# Side-chain swaps in a nanobody against an Arthrobacter NAD(P)-binding protein

A surface that mixes greasy side chains, charges and exposed backbone poses a chemical problem: a binder must cover the nonpolar parts while finding partners for the polar groups it buries. The target here was such a surface, on an NAD(P)-binding domain-containing protein from Arthrobacter zhaoguopingii. All structures and binding effects described were computed, and none was measured.

Target sequence: MTTATSGSTPNDGALRVGWVGLGDQGAPMARAIIQAGFELNIWVRRETSLAALEGLPYVRQATLSDLGMVSDIVGLCLREDSDIEDVLTTGGLLASLKPGTILINHGTGLPGYASSLADRAARAGVVVLDAITPST

Starting nanobody: QVQLVESGGGLVQAGDSLRLSCAASGRTDSITYMGWFRQAPGKERERVASIRLLGDITDYADSVKGRFTISRDNAKRTLYLQMNTLKPEDTAVYYCAAVPRRGSPYWGQGTQVTVSS

The predicted pose of the binder on its target:
Amino acid sequence: MTTATSGSTPNDGALRVGWVGLGDQGAPMARAIIQAGFELNIWVRRETSLAALEGLPYVRQATLSDLGMVSDIVGLCLREDSDIEDVLTTGGLLASLKPGTILINHGTGLPGYASSLADRAARAGVVVLDAITPST
Amino acid sequence: QVQLVESGGGLVQAGDSLRLSCAASGRTDSITYMGWFRQAPGKERERVASIRLLGDITDYADSVKGRFTISRDNAKRTLYLQMNTLKPEDTAVYYCAAVPRRGSPYWGQGTQVTVSS
Repeated sequence: MTTATSGSTPNDGALRVGWVGLGDQGAPMARAIIQAGFELNIWVRRETSLAALEGLPYVRQATLSDLGMVSDIVGLCLREDSDIEDVLTTGGLLASLKPGTILINHGTGLPGYASSLADRAARAGVVVLDAITPST
Repeated sequence: QVQLVESGGGLVQAGDSLRLSCAASGRTDSITYMGWFRQAPGKERERVASIRLLGDITDYADSVKGRFTISRDNAKRTLYLQMNTLKPEDTAVYYCAAVPRRGSPYWGQGTQVTVSS
């Protein structure tokens, strides 16, 4: 993998990264992914959240279904389990993920929810990894 | 840059079969993944069946496994969905989608499938 700090190289066979959550912890991670040279695909509930990525090369996806279809890895950095459930179930992200996609949950979620999420995702061929967010 | 046109929808009785077609045109050589999605009134769009073009690896939603078959004819640039043993809950607008190596997916306009009991 080539790390690029100032420009992007076309990356036709590279992993495509999807992202949801541009709060205090999510925005720095999204920026780091872009700076590492990945195509970052973003969905936001509110357009104003994109200010966190101003001037950076991201691809905005119009719907969560589009986000799921294009992504090989999806990162979620959302505050509460209910926000995660809204995105994954109500928003249709989980139903649109390709079999073999890796879902990385950066939330603080309760153990029961994390286990339930992993089970539901596995039925769709999706692996869920929990990446517990450091304290904030 | 890629156009997708669905056909083959209609009104049928429960237990009937239908075959949907999706004709692709334009710059299709960059497409890596294709699928059929459906959206019933008041519901979110859901994946029904998909195919990764490298290796022709197929996958199906649980609700259609054993009843639906996705296939393609590369020479005709056409994706198919054979739908057998249709049920009223299969009623939806069915969309063809194609995912390029980069950027956003391409979507067809959709074809209505209505299954009456």

Residues are numbered sequentially along each chain, without an antibody numbering scheme.

At the start, the binder's CDR3 hydrogen-bonded to target Arg16 through the backbone of Pro100, Arg101 and Gly103. Binder Phe37, Ala97, Val99, Pro105 and Trp107 gathered around target Met69, on a helix, while Tyr33, Arg47, Arg52 and Asp59 met a target loop at Lys98 and Pro99. Each variant was built on and compared with the template, the best design so far.

## p.Tyr33Met + p.Arg101Gly

With these two swaps, the nanobody was predicted to bind far less strongly. The binder shifted, and its CDR1 residue 33 traded target Lys98 for Ser96. Gly101 lacked the old backbone bond to target Arg16 and only grazed Asp72 and Lys98. Binder Arg52 also lost its bond to the target's Pro99 backbone, and Val99 left target Val70.

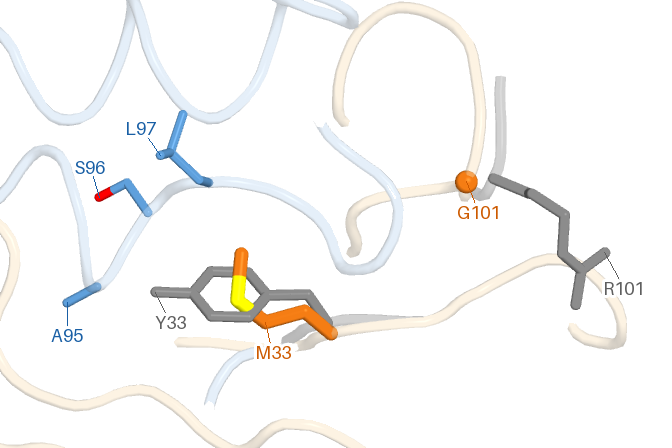
p.Tyr33Met + p.Arg101Gly near target Ala95, Ser96 and Leu97, with old side chains gray (overlaid on the new pose), new ones orange and target residues blue. Throughout, dashed lines are the polar contacts of just the one model drawn; a bond that most other predictions lack is treated as absent in the text.

## p.Gly103Ile

Taken alone, p.Gly103Ile might well bind much less tightly than the template, by the computation. No reliable binding arrangement emerged. Glycine had offered its backbone to target Arg16, and a branched side chain may have crowded that approach or restricted the loop's shape.

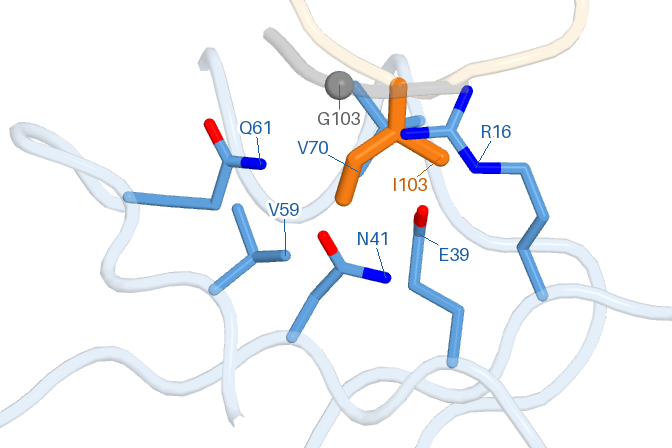
p.Gly103Ile overlaid on the template's pose, near target Arg16, Glu39, Gln61 and Val70.

## p.Pro100Phe

The short version for p.Pro100Phe was much worse predicted binding. The variant could not be placed with confidence. Proline had bonded to target Arg16 through its backbone, so its ring probably served to shape CDR3, something phenylalanine's bulk could not replace.

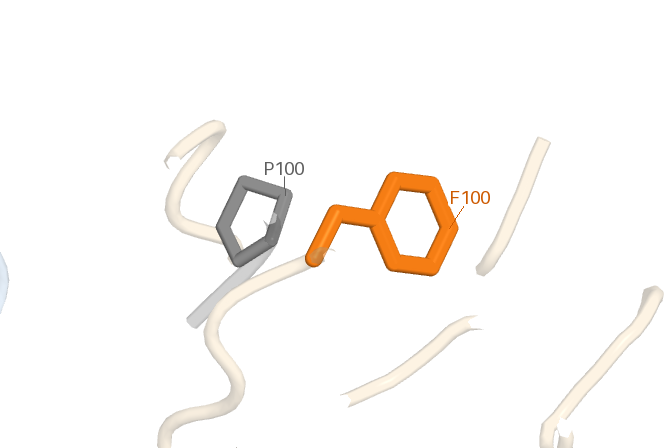
p.Pro100Phe overlaid on the template's pose, with no target residue near enough to draw.

## p.Tyr33Met

The p.Tyr33Met variant underperformed the template in predicted binding. Methionine again lay against target Ser96, with the binder sitting differently. Tyrosine's flat ring may have been a better rest for the long hydrocarbon stem of target Lys98. The drop was smaller than when p.Arg101Gly accompanied it, suggesting that the glycine had carried its own cost.

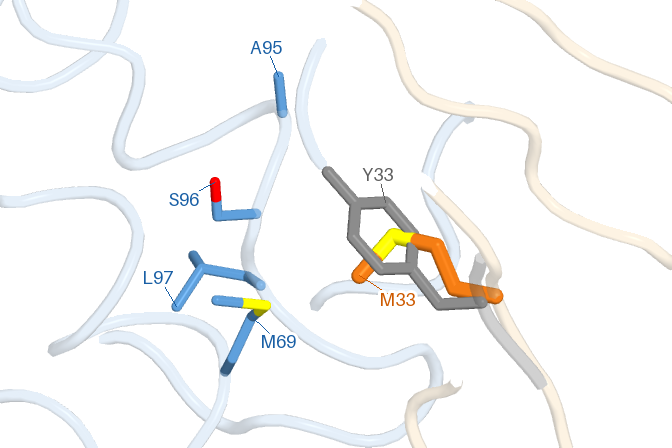
p.Tyr33Met near target Met69, Ala95, Ser96 and Leu97, with the old binder overlaid on the new pose.

## p.Ser50Thr + p.Arg52Gly

Given this pair of CDR2 swaps, the nanobody was expected to bind less strongly. Ser50 had only brushed target Pro99, whereas Arg52 had hydrogen-bonded to its backbone, and neither replacement held a steady contact. Removing a positive charge near target Lys98 and gaining a bond from binder Tyr33 to the target's Met69 backbone apparently did not compensate.

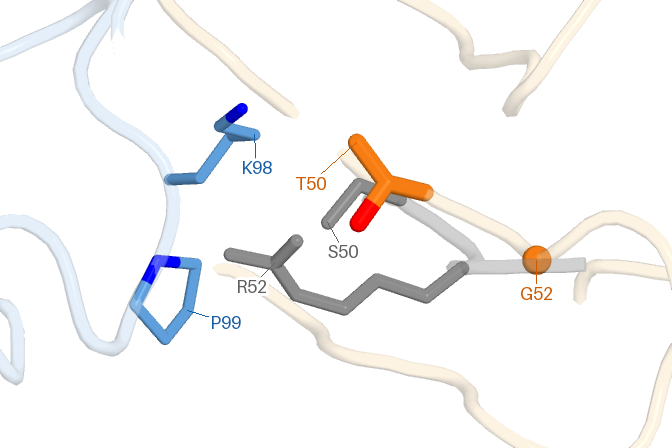
p.Ser50Thr + p.Arg52Gly beside target Lys98 and Pro99.

## p.Ser104Pro

On its own, p.Ser104Pro was modelled as binding far less tightly than the template, with no dependable placement on the target. Serine had hydrogen-bonded to target Gln61. Proline removed that hydroxyl but also locked the backbone next to binder Gly103, which may have mattered more.

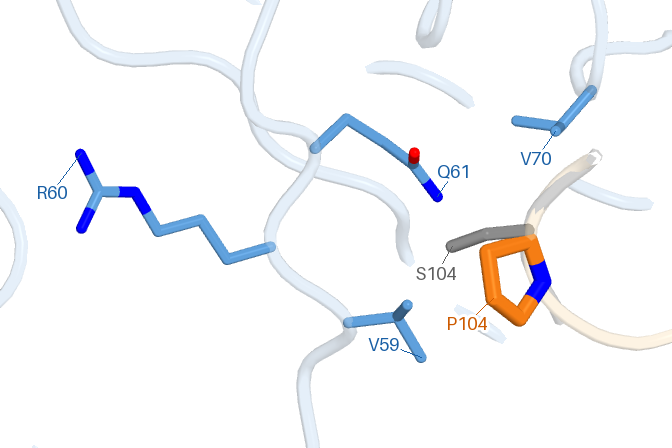
p.Ser104Pro near target Val59, Arg60, Gln61 and Val70.

## p.Tyr33Glu + p.Gly103Pro

For this pair, the prediction was much worse binding. Glutamate might in principle have paired with target Lys98, where tyrosine had rested, but no trustworthy complex formed. Proline also stiffened a stretch of backbone that had bonded to target Arg16. Either swap could have been responsible.

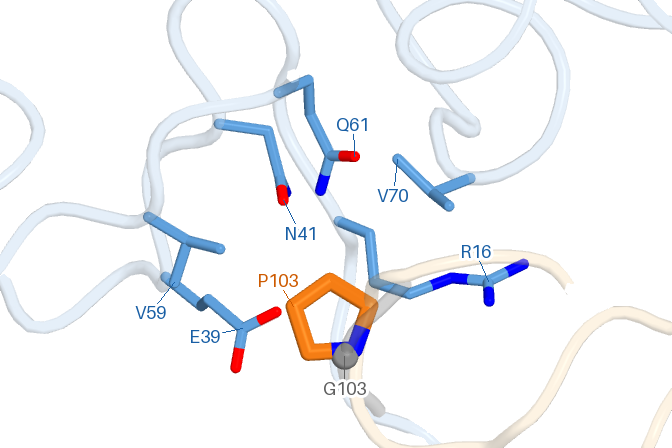
p.Gly103Pro near target Arg16, Glu39, Gln61 and Val70.

## p.Pro100Gln

Against the template, p.Pro100Gln fell far behind in predicted binding and found no convincing position. A polar replacement thus fared like the aromatic one. Both lacked proline's ring, supporting the inference that it held the backbone ready for target Arg16.

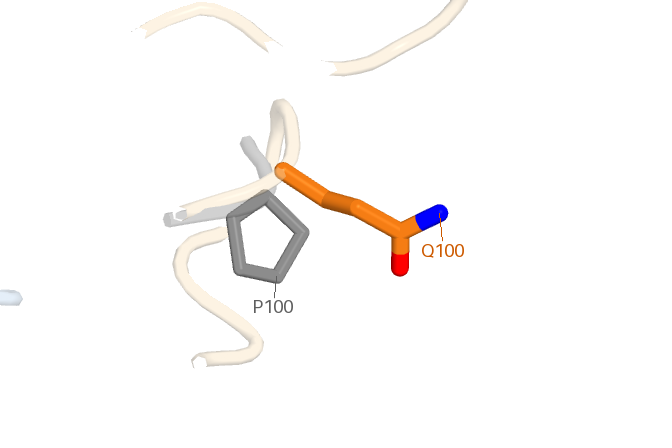
p.Pro100Gln overlaid on the template's pose, with no target residue within drawing range.

## p.Asp59Glu + p.Pro105Thr

Edited this way, the binder was predicted to hold the target far less strongly, and its placement became uncertain. Asp59 had touched target Pro99, while Pro105 had nestled against target Asp66, Met69 and Val70. Trading that compact ring for a polar side chain was a plausible cause, although the longer acid could not be cleared.

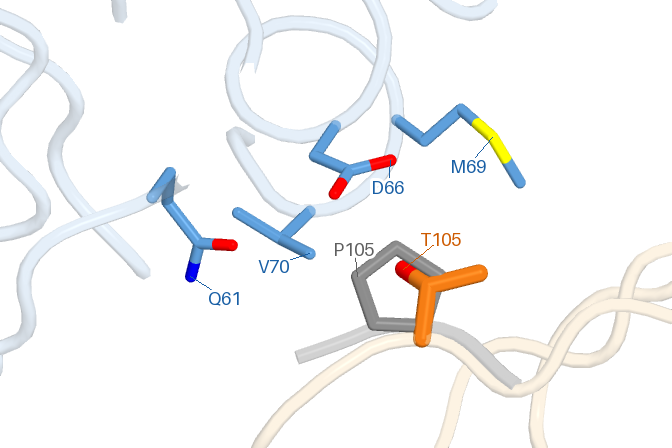
p.Pro105Thr overlaid on the template's pose, beside target Gln61, Asp66, Met69 and Val70.

## p.Tyr33Arg + p.Pro105Val

Together, these swaps gave a variant expected to bind much less tightly than the template. Arg33 bonded to the target's Met69 backbone but lay against Lys98, setting two positive charges side by side. Val105 kept only Met69 of proline's target partners. Binder Gly103 gained a backbone bond to target Glu39, while the bonds from binder Arg52 to target Pro99 and from Ser104 to target Gln61 disappeared.

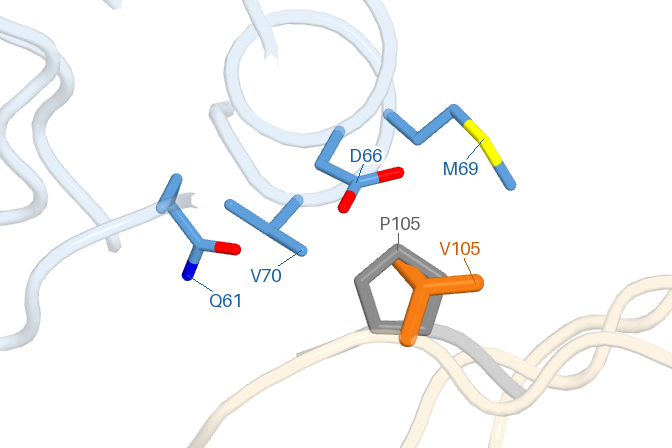
p.Pro105Val beside target Gln61, Asp66, Met69 and Val70.

## p.Asp59Ser + p.Gly103Asp

In brief, this pair meant much worse predicted binding. Ser59 lost target Pro99, and Asp103 made no lasting contact, although an acid might have seemed a natural partner for target Arg16. The binder moved, and its Arg52, Ala97 and Arg101 let go of target Pro99, Met69 and Arg16, respectively.

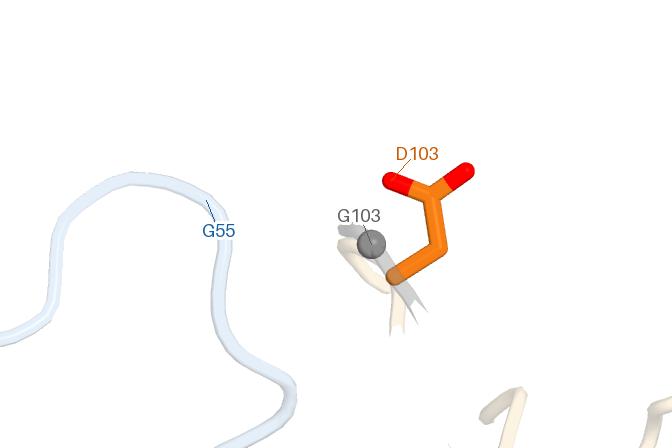
p.Gly103Asp near target Gly55, with the old binder overlaid on the new pose.

## p.Pro105Leu

The p.Pro105Leu variant ranked below the template in computed binding. Leucine still touched target Asp66, Met69 and Val70, and binder Gly103 gained a backbone bond to target Glu39. However, binder Ala97 left target Met69 and Ser104 lost target Gln61. Proline therefore seemed to position its neighbors as well as cover the helix.

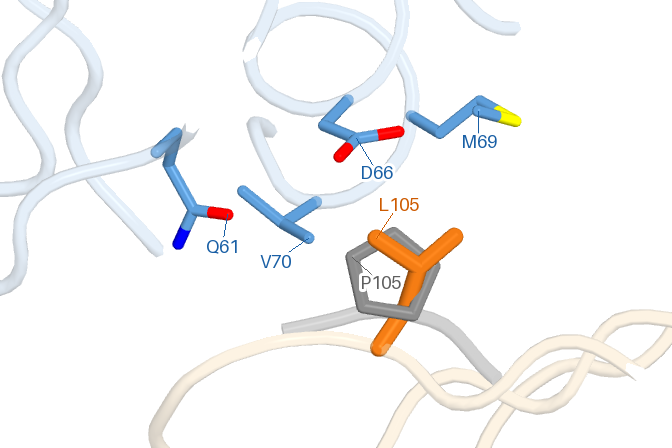
p.Pro105Leu beside target Gln61, Asp66, Met69 and Val70.

## p.Gly103Leu

With p.Gly103Leu, the nanobody was predicted to bind far less strongly, and no credible complex resulted. Every replacement at this position, alone or paired, had now fared badly. The backbone bond to target Arg16 probably depended on glycine's small size or flexibility.

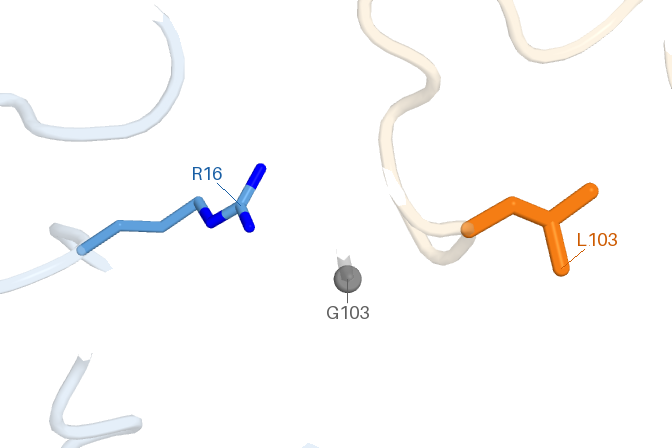
p.Gly103Leu overlaid on the template's pose, near target Arg16.

## p.Asp59Trp + p.Ser104Gly

This variant might well bind more tightly, according to the prediction, and it became the template. Tryptophan kept target Pro99 and reached Ala124, nonpolar partners suited to its broad ring. Gly104 gave up the bond to target Gln61 and merely skimmed Val70. Binder Tyr33 gained target Pro99, and Arg47 bonded to the target's Ser96 backbone, while Ala97 lost target Met69 and Trp107 lost its bond to target Asp66. Neither swap was tested alone, so the credit could not be divided.

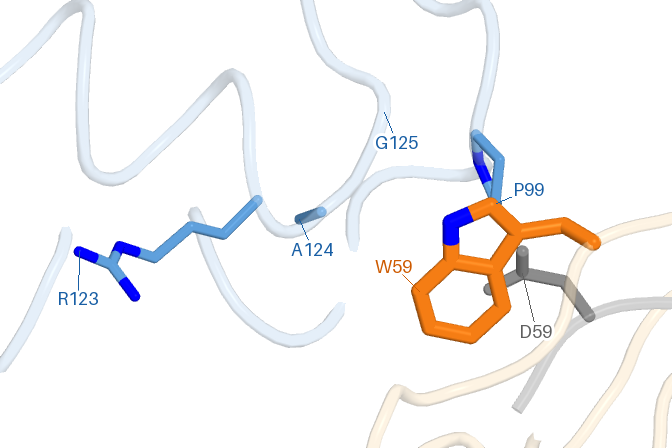
p.Asp59Trp beside target Pro99, Arg123, Ala124 and Gly125.

## p.Arg102Asp

The verdict on p.Arg102Asp was worse predicted binding than the new template. Arg102, which began in a salt bridge with target Asp12, had come to hydrogen-bond with target Asn11. The shorter aspartate made only glancing contact with target Arg16 and Glu39. Lost reach and a negative charge near target acids probably both counted against it.

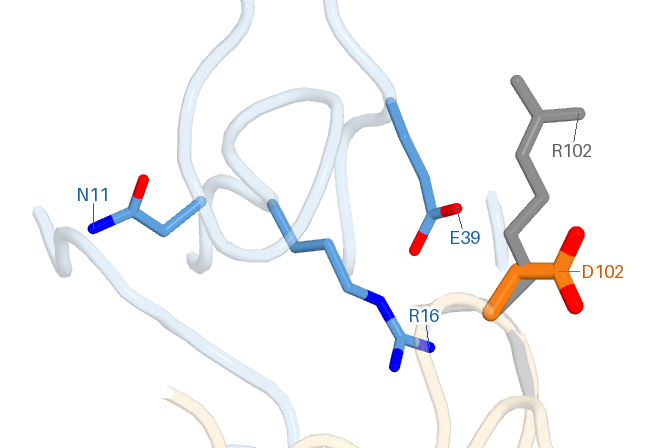
p.Arg102Asp near target Asn11, Arg16 and Glu39.

## p.Val99Thr

The p.Val99Thr variant far outperformed the template in predicted binding and replaced it. Valine had simply rested on target Met69. Threonine, nearly the same shape but with a hydroxyl, hydrogen-bonded to that residue's backbone and packed against target Val70. It plausibly satisfied a polar group within a greasy patch. Binder Tyr33 added target Met69, Glu44 met target Thr89, and Arg47 exchanged its bond to the target's Ser96 backbone for one to Ala124.

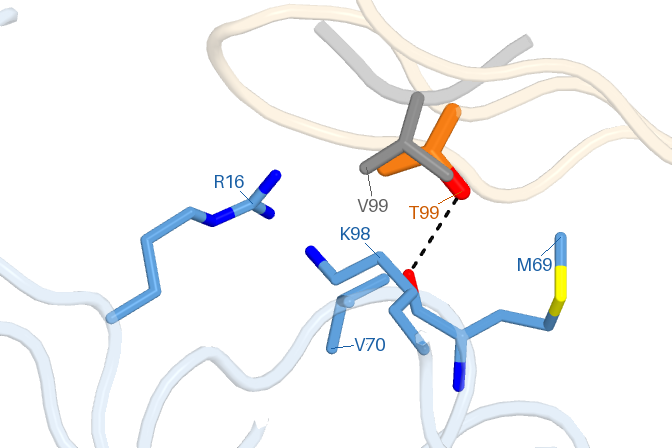
p.Val99Thr near target Arg16, Met69, Val70 and Lys98.

## The final design and what the target wanted

The best design carried p.Asp59Trp + p.Val99Thr + p.Ser104Gly. It was predicted to bind far better than the start, with a confidently modelled interface.

Final nanobody: QVQLVESGGGLVQAGDSLRLSCAASGRTDSITYMGWFRQAPGKERERVASIRLLGDITWYADSVKGRFTISRDNAKRTLYLQMNTLKPEDTAVYYCAATPRRGGPYWGQGTQVTVSS

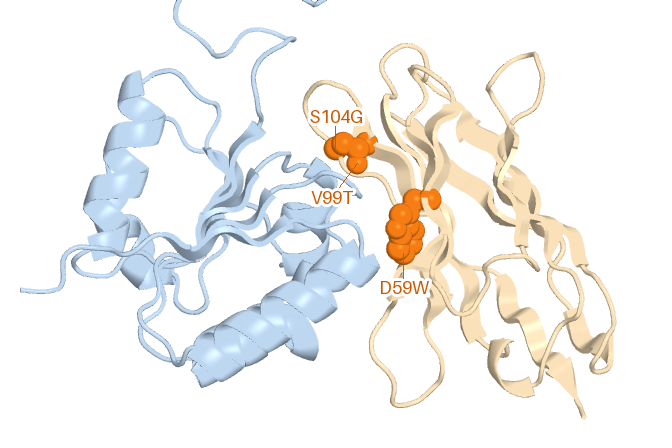
The final complex, with the target pale blue, the binder pale orange and the changed side chains as orange spheres.

Around target Met69 and Val70, the predictions favored close nonpolar packing with a well-placed hydroxyl. Binder Phe37, Ala97, Pro105 and Trp107 supplied the packing, Trp107 also bonded to target Asp66, and Thr99 reached the Met69 backbone.

At target Arg16, they favored backbone bonds from a CDR3 that retained Pro100, Arg101 and Gly103. Beside these, position 102 suited a long, positive side chain, which ended in a salt bridge with target Glu39. Position 104 could do without its hydroxyl, accepting glycine alongside Trp59.

Around target Lys98, Pro99 and Ala124, they favored aromatic rings at binder positions 33 and 59, with Arg47 and Arg52 bonding to exposed target backbone.

The binder changes to avoid, as predicted, were replacing Tyr33, Pro100 or Pro105, adding any side chain at 103, putting proline at 104 and placing an acid at 102.